# Computed binding of a helical minibinder to a bacterial DUF1801 domain

The target is a DUF1801 domain-containing protein from Bacteria. Every structure and every verdict on binding here is the output of a prediction model; no assay has tested any of them.

Target sequence: MASKGSKSSRRSTAPQPKTKPSPSDVHDIIYFQRHKDDDPAMPAPGRAELLSWPDSVRAKVFAVAAAVAGAPPNRFSGGGYWEAMHGNMTGWYEIRLDGPGREHFRLFCQLDYDALDKDGAPVGKPYLVIIDGRRKAFRTTLAESEYAKIRALGIEYRNRNKPRSAI

Starting binder, 78 residues: SEDEEFRELIKVHKEDLEAGDMTAFVKRLHKVSPRVLVRFLASDEAYNALRKAFPGASGKEIMMMGLAIVRAYKEGQQ

Backbone model:
Amino acid sequence: MASKGSKSSRRSTAPQPKTKPSPSDVHDIIYFQRHKDDDPAMPAPGRAELLSWPDSVRAKVFAVAAAVAGAPPNRFSGGGYWEAMHGNMTGWYEIRLDGPGREHFRLFCQLDYDALDKDGAPVGKPYLVIIDGRRKAFRTTLAESEYAKIRALGIEYRNRNKPRSAI
Amino acid sequence: SEDEEFRELIKVHKEDLEAGDMTAFVKRLHKVSPRVLVRFLASDEAYNALRKAFPGASGKEIMMMGLAIVRAYKEGQQ
Repeated sequence: MASKGSKSSRRSTAPQPKTKPSPSDVHDIIYFQRHKDDDPAMPAPGRAELLSWPDSVRAKVFAVAAAVAGAPPNRFSGGGYWEAMHGNMTGWYEIRLDGPGREHFRLFCQLDYDALDKDGAPVGKPYLVIIDGRRKAFRTTLAESEYAKIRALGIEYRNRNKPRSAI
Repeated sequence: SEDEEFRELIKVHKEDLEAGDMTAFVKRLHKVSPRVLVRFLASDEAYNALRKAFPGASGKEIMMMGLAIVRAYKEGQQ
């Protein structure tokens, strides 16, 4: 007779269940950090860019990010400072600011509602994830190869779901 | 309009933020849209006001003040 390994043994030690985060929850702001198998130096490209920017631009970026994260992002409509991207960048967002010297500053972000902790358990809060950044002169556009590099980092983030560093 | 809201916020922030009166400033924010809040927080005027009110503040401290302003705004919007 066929046996039946029947027991629903998933009944394990049920810790306090973590609530799945809502897009309406306040988001935590974090940096993507590359996994050591992708880059042994484990850089955080968005953080590195942001730290290289003029102090006034960086402070404004943090203020915009905080306002958007608190709004929260799914209720926030544009105004030019936080914009959903389109085309091949669909699903991305960018923080957009101008700075001294007639430059545009762009911080490329994703929203993550499925983040896992170090042990693979759901974090239970939504993240505004800073992936990468660029600065460019007025009236220029980023080459498609730059957008491709940014998207590749997004794929790394989604595939690894970690590591990350706190803002 | 949002332009009118922004201009009023700029006028007022010099009086309240530069004096360090966060409670008075936040009360005015309850009347503005999230877009106007972001426009204000992205402005040189807001940055300079916070630096003037808190001249020793680090960049991280300025960021934390921005987060506190956003939190208070959200509480008022209920």

The chemical problem is a mixed surface. On the target, Phe62, Ala63, Val64, Ala66, Ala67 and Phe76 offer nonpolar contact, while Asp55, Arg58, Lys60 and Arg75 place charges close by. A binder has to cover the first group without leaving the second poorly matched. The starting design approaches with three helices. Its helix 3 sets Val38 against Val64, Phe76 and Tyr81 of the target, and Leu41 against Ala63. Its helix 4 pairs Asp44 with Lys60 in a salt bridge, and its helix 5 lays Met63, Leu67 and Val70 along the target's Phe62, Ala66 and Ala67. Each mutant below is built on the running best, which is at first this starting design.

## 1. Ala42Val

Ala42 sits on binder helix 3, where its small side chain rests against the target's Tyr81. The change adds two methyl groups. Looking at Ala42Val, the predicted binding verdict is strongly unfavorable, and the starting design remains the running best. The model finds no placement it trusts for this mutant, so there are no new contacts to read. The likely reason is size: valine may be too bulky for the space beside Tyr81.

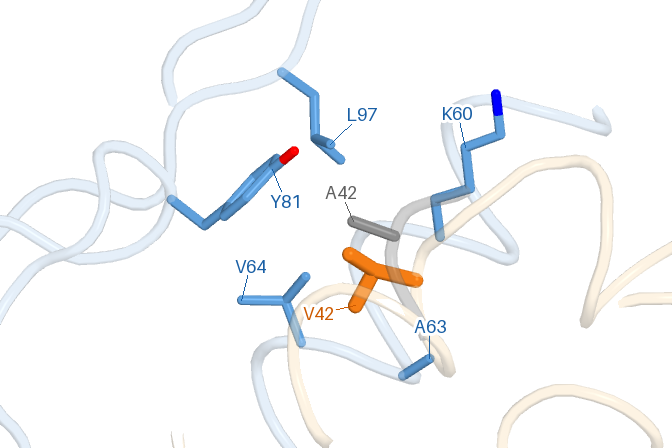
Close-up of Ala42Val, the variant laid onto the earlier design's pose, with the old side chain gray, the new one orange and target residues Lys60, Ala63, Val64, Tyr81 and Leu97 blue. Dashes in these pictures mark polar contacts in a single prediction; the text follows the consensus of the predictions, so the two can differ.

## 2. Lys74Arg

Lys74, on helix 5, lies against Val26 of the target. The change keeps the positive charge but alters the group that carries it. Lys74Arg makes predicted binding much stronger, and the mutant becomes the running best. Arg74 keeps the contact with Val26, and its side chain adds a hydrogen bond to the backbone of the target's Ala66. As the only change made, it earns the credit, and the added hydrogen bond is the probable cause.

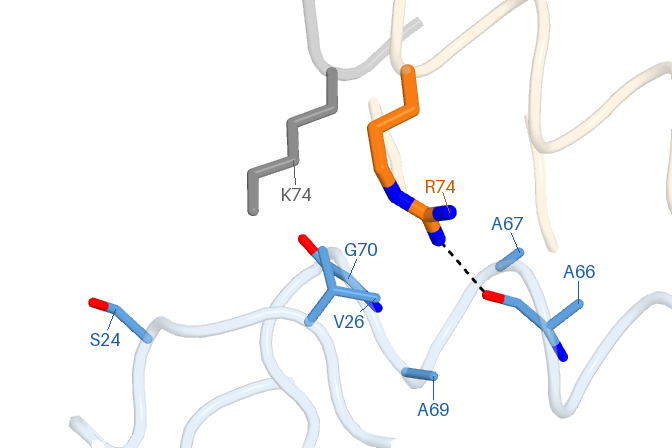
Close-up of Lys74Arg with target residues Ser24, Val26, Ala66, Ala67, Ala69 and Gly70.

## 3. Tyr47Lys/Gly59His/Leu67Phe

Three positions change together. Tyr47, on helix 4, covers the target's Ser56, Ala59 and Lys60; Gly59, on helix 5, only grazes Asp55; Leu67, also on helix 5, sits on Phe62. The binder with Tyr47Lys/Gly59His/Leu67Phe is predicted to underperform the running best by a wide margin, and it is dropped. No reliable pose emerges, and the three effects cannot be separated. One plausible contributor is the loss of the aromatic ring at position 47.

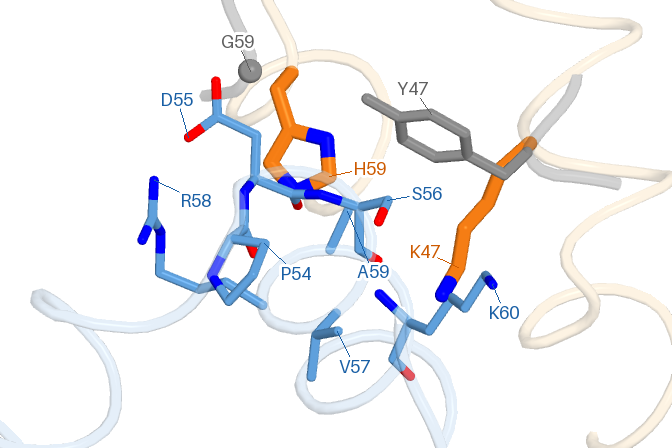
Close-up of Tyr47Lys and Gly59His, the variant laid onto the earlier design's pose, with target residues Pro54, Asp55, Ser56, Val57, Arg58, Ala59 and Lys60.

## 4. Ala42Gln/Arg74Trp

This mutant returns to Ala42, the small neighbor of the target's Tyr81, and also replaces Arg74, which touches Val26 and hydrogen-bonds to the backbone of Ala66. Ala42Gln/Arg74Trp — predicted call: far worse. The running best stands. The model again offers no dependable pose. Glutamine, like valine before it, is larger than alanine, so crowding at position 42 may contribute, but the pairing leaves the share of each change open.

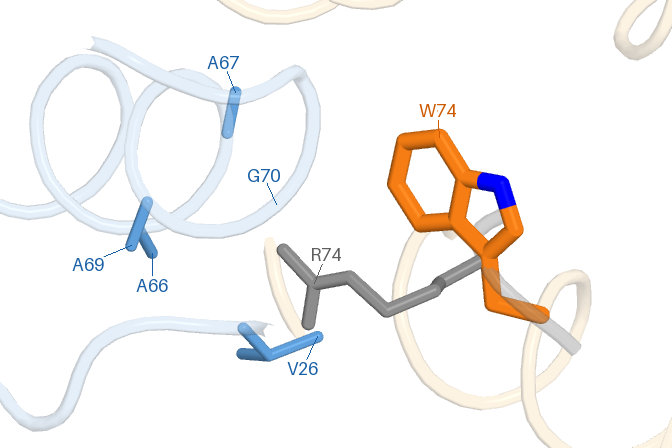
Close-up of Arg74Trp, the variant laid onto the earlier design's pose, with target residues Val26, Ala66, Ala67, Ala69 and Gly70.

## 5. Arg35Glu/Leu41Thr/Leu67Tyr

Arg35 and Leu41 are on helix 3, Leu67 on helix 5. Arg35 lies on the target's Phe76 and its side chain hydrogen-bonds to the backbone of Ser77; Leu41 meets Ala63; Leu67 meets Phe62. Arg35Glu/Leu41Thr/Leu67Tyr, when placed in the running best, shifts predicted binding to the target very unfavorably, and is not kept. With no trustworthy pose, the contacts cannot assign blame. Threonine is smaller and more polar than leucine, which may cost nonpolar contact at Ala63.

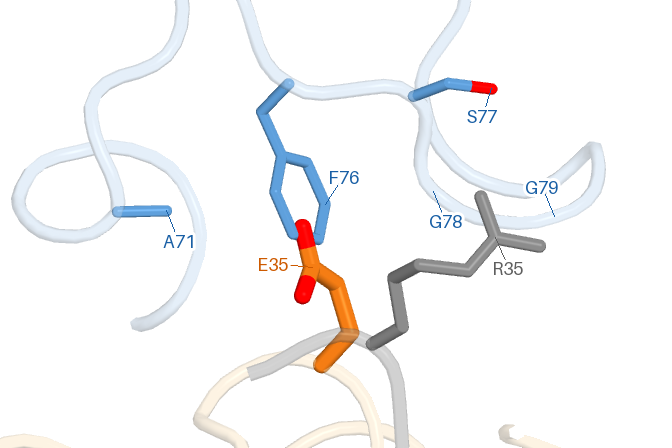
Close-up of Arg35Glu, the variant laid onto the earlier design's pose, with target residues Ala71, Phe76, Ser77, Gly78 and Gly79.

## 6. His30Arg/Met63Glu

His30, on helix 2, has no lasting contact with the target. Met63, on helix 5, rests on Ala59 and Phe62. Looking at His30Arg/Met63Glu, the predicted binding verdict is favorable, and this mutant becomes the running best. Arg30 still makes no stable contact. Glu63 keeps Ala59 and Phe62 and gains Arg58, with which it forms a salt bridge. That pairing of opposite charges probably helps, although no mutant tests either change alone.

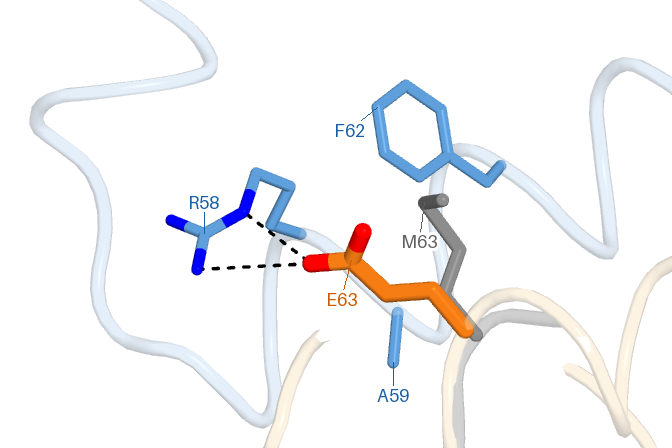
Close-up of Met63Glu with target residues Arg58, Ala59 and Phe62.

## 7. Val70Gly

Val70 sits on helix 5 and covers the target's Ala66 and Ala67. The change removes its side chain entirely. Val70Gly makes predicted binding much weaker, so the running best is unchanged. A pose does appear here: Gly70 makes only faint contact with Ala63, Ala66 and Ala67, and Arg74 loses its hydrogen bond to the backbone of Ala66. Binder residue Pro34 gains contact with Phe76, and Arg74 with the target's own Gly70. The missing nonpolar side chain is the likely cause.

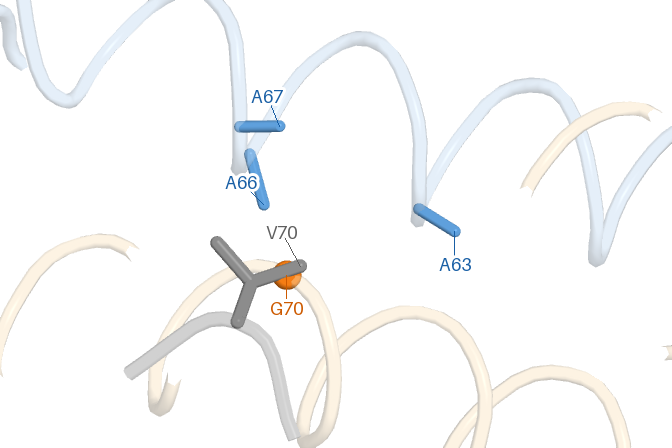
Close-up of Val70Gly with target residues Ala63, Ala66 and Ala67.

## 8. Leu41Arg

Leu41, on helix 3, presses on the target's Ala63. The change exchanges a nonpolar side chain for a long, positively charged one. The binder with Leu41Arg is predicted to underperform the running best by far, and it is set aside. No pose is reliable enough to show where Arg41 goes. The probable reason is that a charged group suits a nonpolar neighbor such as Ala63 poorly.

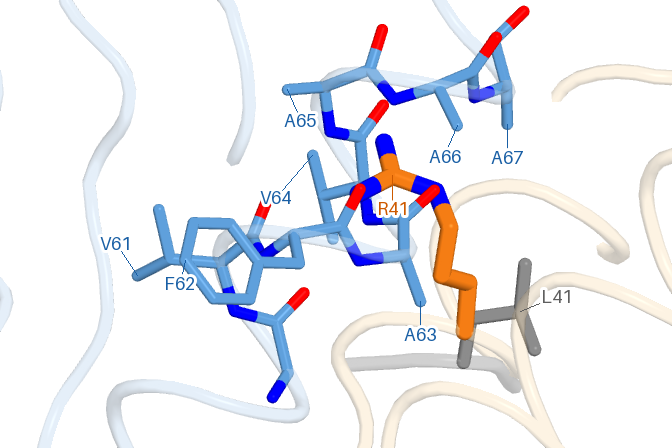
Close-up of Leu41Arg, the variant laid onto the earlier design's pose, with target residues Lys60, Val61, Phe62, Ala63, Val64, Ala65, Ala66 and Ala67.

## 9. Tyr47Glu/Glu63Asn/Leu67Ala

Tyr47 covers the target's Ser56 and Ala59. Glu63 holds the salt bridge with Arg58 and touches Ala59 and Phe62. Leu67 sits on Phe62. Tyr47Glu/Glu63Asn/Leu67Ala — predicted call: much worse. The running best is retained. The model cannot settle on a pose. Asparagine has no charge to pair with Arg58, which may be part of the loss, but the three changes are not separated.

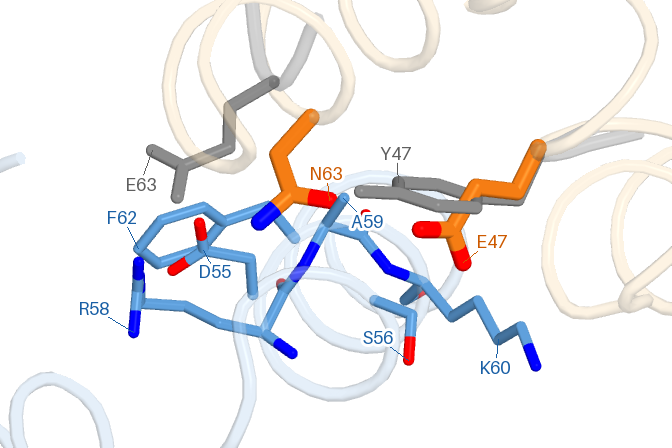
Close-up of Tyr47Glu and Glu63Asn, the variant laid onto the earlier design's pose, with target residues Asp55, Ser56, Arg58, Ala59, Lys60 and Phe62.

## 10. Glu18Ala/Leu37His/Leu67Phe

Glu18, on helix 1, has no steady contact with the target, and Leu37, on helix 3, only brushes Ala67. Leu67 again lies on Phe62. Glu18Ala/Leu37His/Leu67Phe, when placed in the running best, shifts predicted binding to the target sharply in the unfavorable direction, and the mutant is discarded. Its pose is too uncertain to interpret. Phenylalanine is bulkier than leucine and may fit badly beside Phe62, though the other two changes could matter as well.

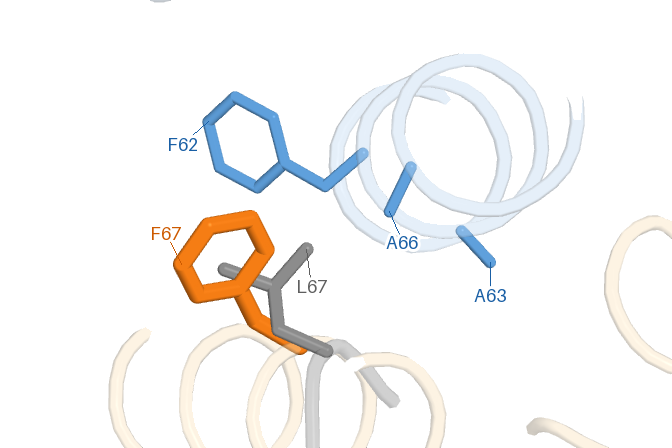
Close-up of Leu67Phe with target residues Phe62, Ala63 and Ala66.

## 11. Arg7Lys/Asp16Ser/Gly59Asn

Arg7 and Asp16, on helix 1, make no stable contact with the target. Gly59, on helix 5, lightly touches Asp55. Looking at Arg7Lys/Asp16Ser/Gly59Asn, the predicted binding verdict is favorable, and the mutant becomes the running best. Lys7 and Ser16 remain without steady contacts, while Asn59 packs against Asp55 and hydrogen-bonds to it. Elsewhere Pro34 gains Arg75 and Phe76, whereas Arg35 trades Phe76 and its hydrogen bond for packing on Ser77. The polar side chain at 59 is the likeliest source of the gain, but it is not isolated.

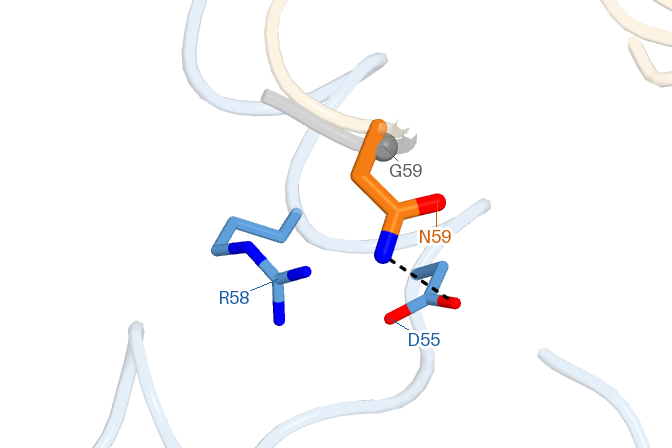
Close-up of Gly59Asn with target residues Asp55 and Arg58.

## 12. Arg35His/Val38Tyr/Asp44Gln

Arg35 packs on the target's Ser77 and Gly78; Val38, also on helix 3, on Val64, Phe76 and Tyr81. Asp44, on helix 4, forms the salt bridge with Lys60. Arg35His/Val38Tyr/Asp44Gln makes predicted binding much weaker, and the running best holds. None of the three new residues keeps a steady contact, and Pro34, Tyr47 and Leu67 lose Arg75, Lys60 and Phe62 respectively. Losing the negative charge opposite Lys60 may contribute, but the changes cannot be told apart.

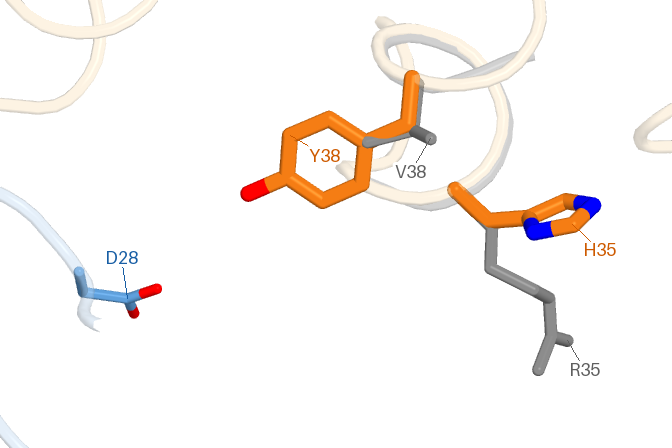
Close-up of Arg35His and Val38Tyr, the old binder laid onto the new pose, with target residue Asp28.

## 13. Ser43Asn

Ser43 is in the loop before helix 4 and comes only marginally close to the target's Lys60. The change swaps one polar side chain for a larger one. The binder with Ser43Asn is predicted to match the running best, which therefore stays in place. Asn43 has the same slight contact with Lys60, and Val70 loses its contact with Ala63. An edge position with so little contact probably has little influence.

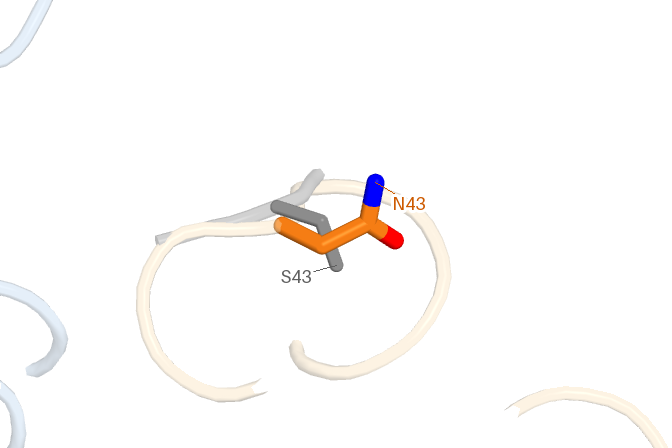
Close-up of Ser43Asn, with no target residue close enough to be drawn.

## 14. Asn59Arg/Arg74Ser

Asn59 packs on and hydrogen-bonds to the target's Asp55. Arg74 now has only light contact with Val26, Ala66 and Gly70. Asn59Arg/Arg74Ser — predicted call: worse. The running best is kept. Arg59 still packs on Asp55 and also reaches Arg58, but the hydrogen bond is gone; Ser74 has no stable contact. Pro34 loses Arg75, and Arg35 loses Gly78. Placing a positive charge near Arg58 is a likely cost, with the effect of Ser74 unresolved.

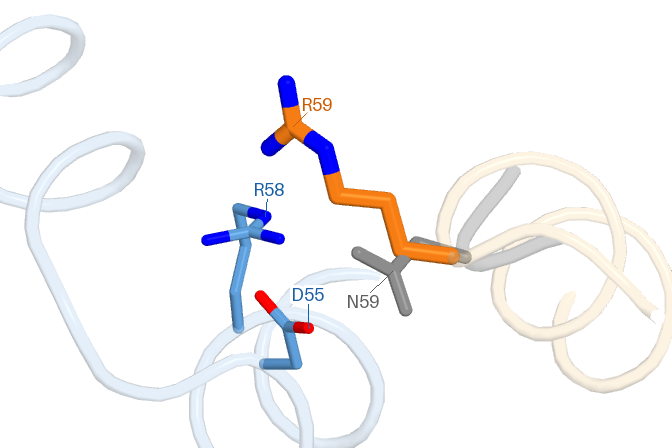
Close-up of Asn59Arg with target residues Asp55 and Arg58.

## 15. Leu41Val/Asp44Ile/Glu63Gln

Leu41 meets the target's Ala63. Asp44 and Glu63 hold salt bridges with Lys60 and Arg58, and Glu63 also touches Ala59 and Phe62. Leu41Val/Asp44Ile/Glu63Gln, when placed in the running best, shifts predicted binding to the target very unfavorably, so it is not adopted. No pose is dependable. Two negative charges that face positive target residues disappear together, which probably hurts, though the part played by Leu41Val is unknown.

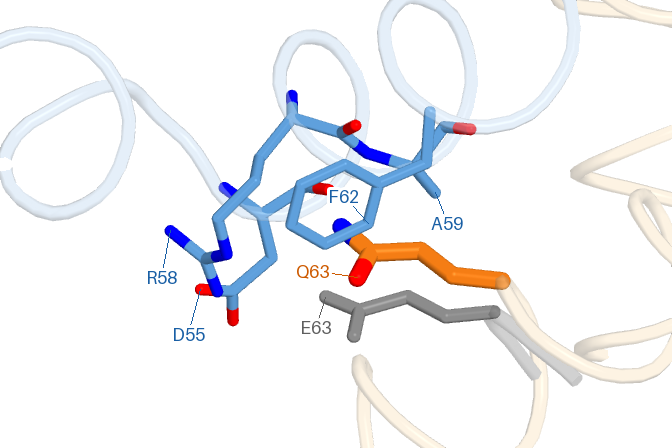
Close-up of Glu63Gln, the variant laid onto the earlier design's pose, with target residues Asp55, Arg58, Ala59 and Phe62.

## The overall best

The overall best is the mutant from section 11. It carries Lys74Arg, His30Arg/Met63Glu and Arg7Lys/Asp16Ser/Gly59Asn, and it is predicted to bind far more strongly than the starting design, through an interface the model places with confidence.

Final binder sequence: SEDEEFKELIKVHKESLEAGDMTAFVKRLRKVSPRVLVRFLASDEAYNALRKAFPGASNKEIEMMGLAIVRAYREGQQ

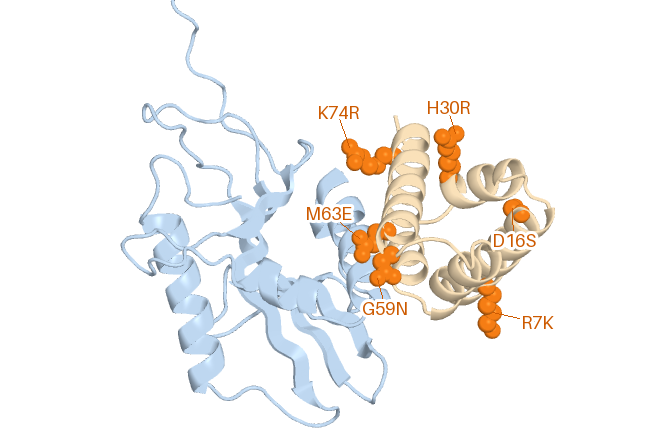
The whole final complex, target pale blue and binder pale orange, with the side chains that differ from the start shown as orange spheres.

## What this target wants from a binder

The predictions favor a nonpolar core with matched charges around it. Val70 is the clearest core position: removing its side chain alone is costly, so a nonpolar group against Ala66 and Ala67 is favored. Leucine is favored at 41, facing Ala63, where arginine alone fails. Position 42 favors alanine beside Tyr81; valine alone fails there, and glutamine fails in company. Leucine at 67 and tyrosine at 47 also look worth keeping, though their replacements were tried only in combinations.

Around that core, the predictions favor negative side chains opposite the target's positive ones: Asp44 for Lys60 and Glu63 for Arg58. Asn59 suits Asp55, while arginine there sits close to Arg58. The evidence for these three comes from combined changes. Arginine is favored over lysine at 74, although the hydrogen bond first seen with it is absent from the final interface. What to avoid is extra bulk at 42, charge at 41, a bare glycine at 70, and unpaired or like charges near Arg58 and Lys60.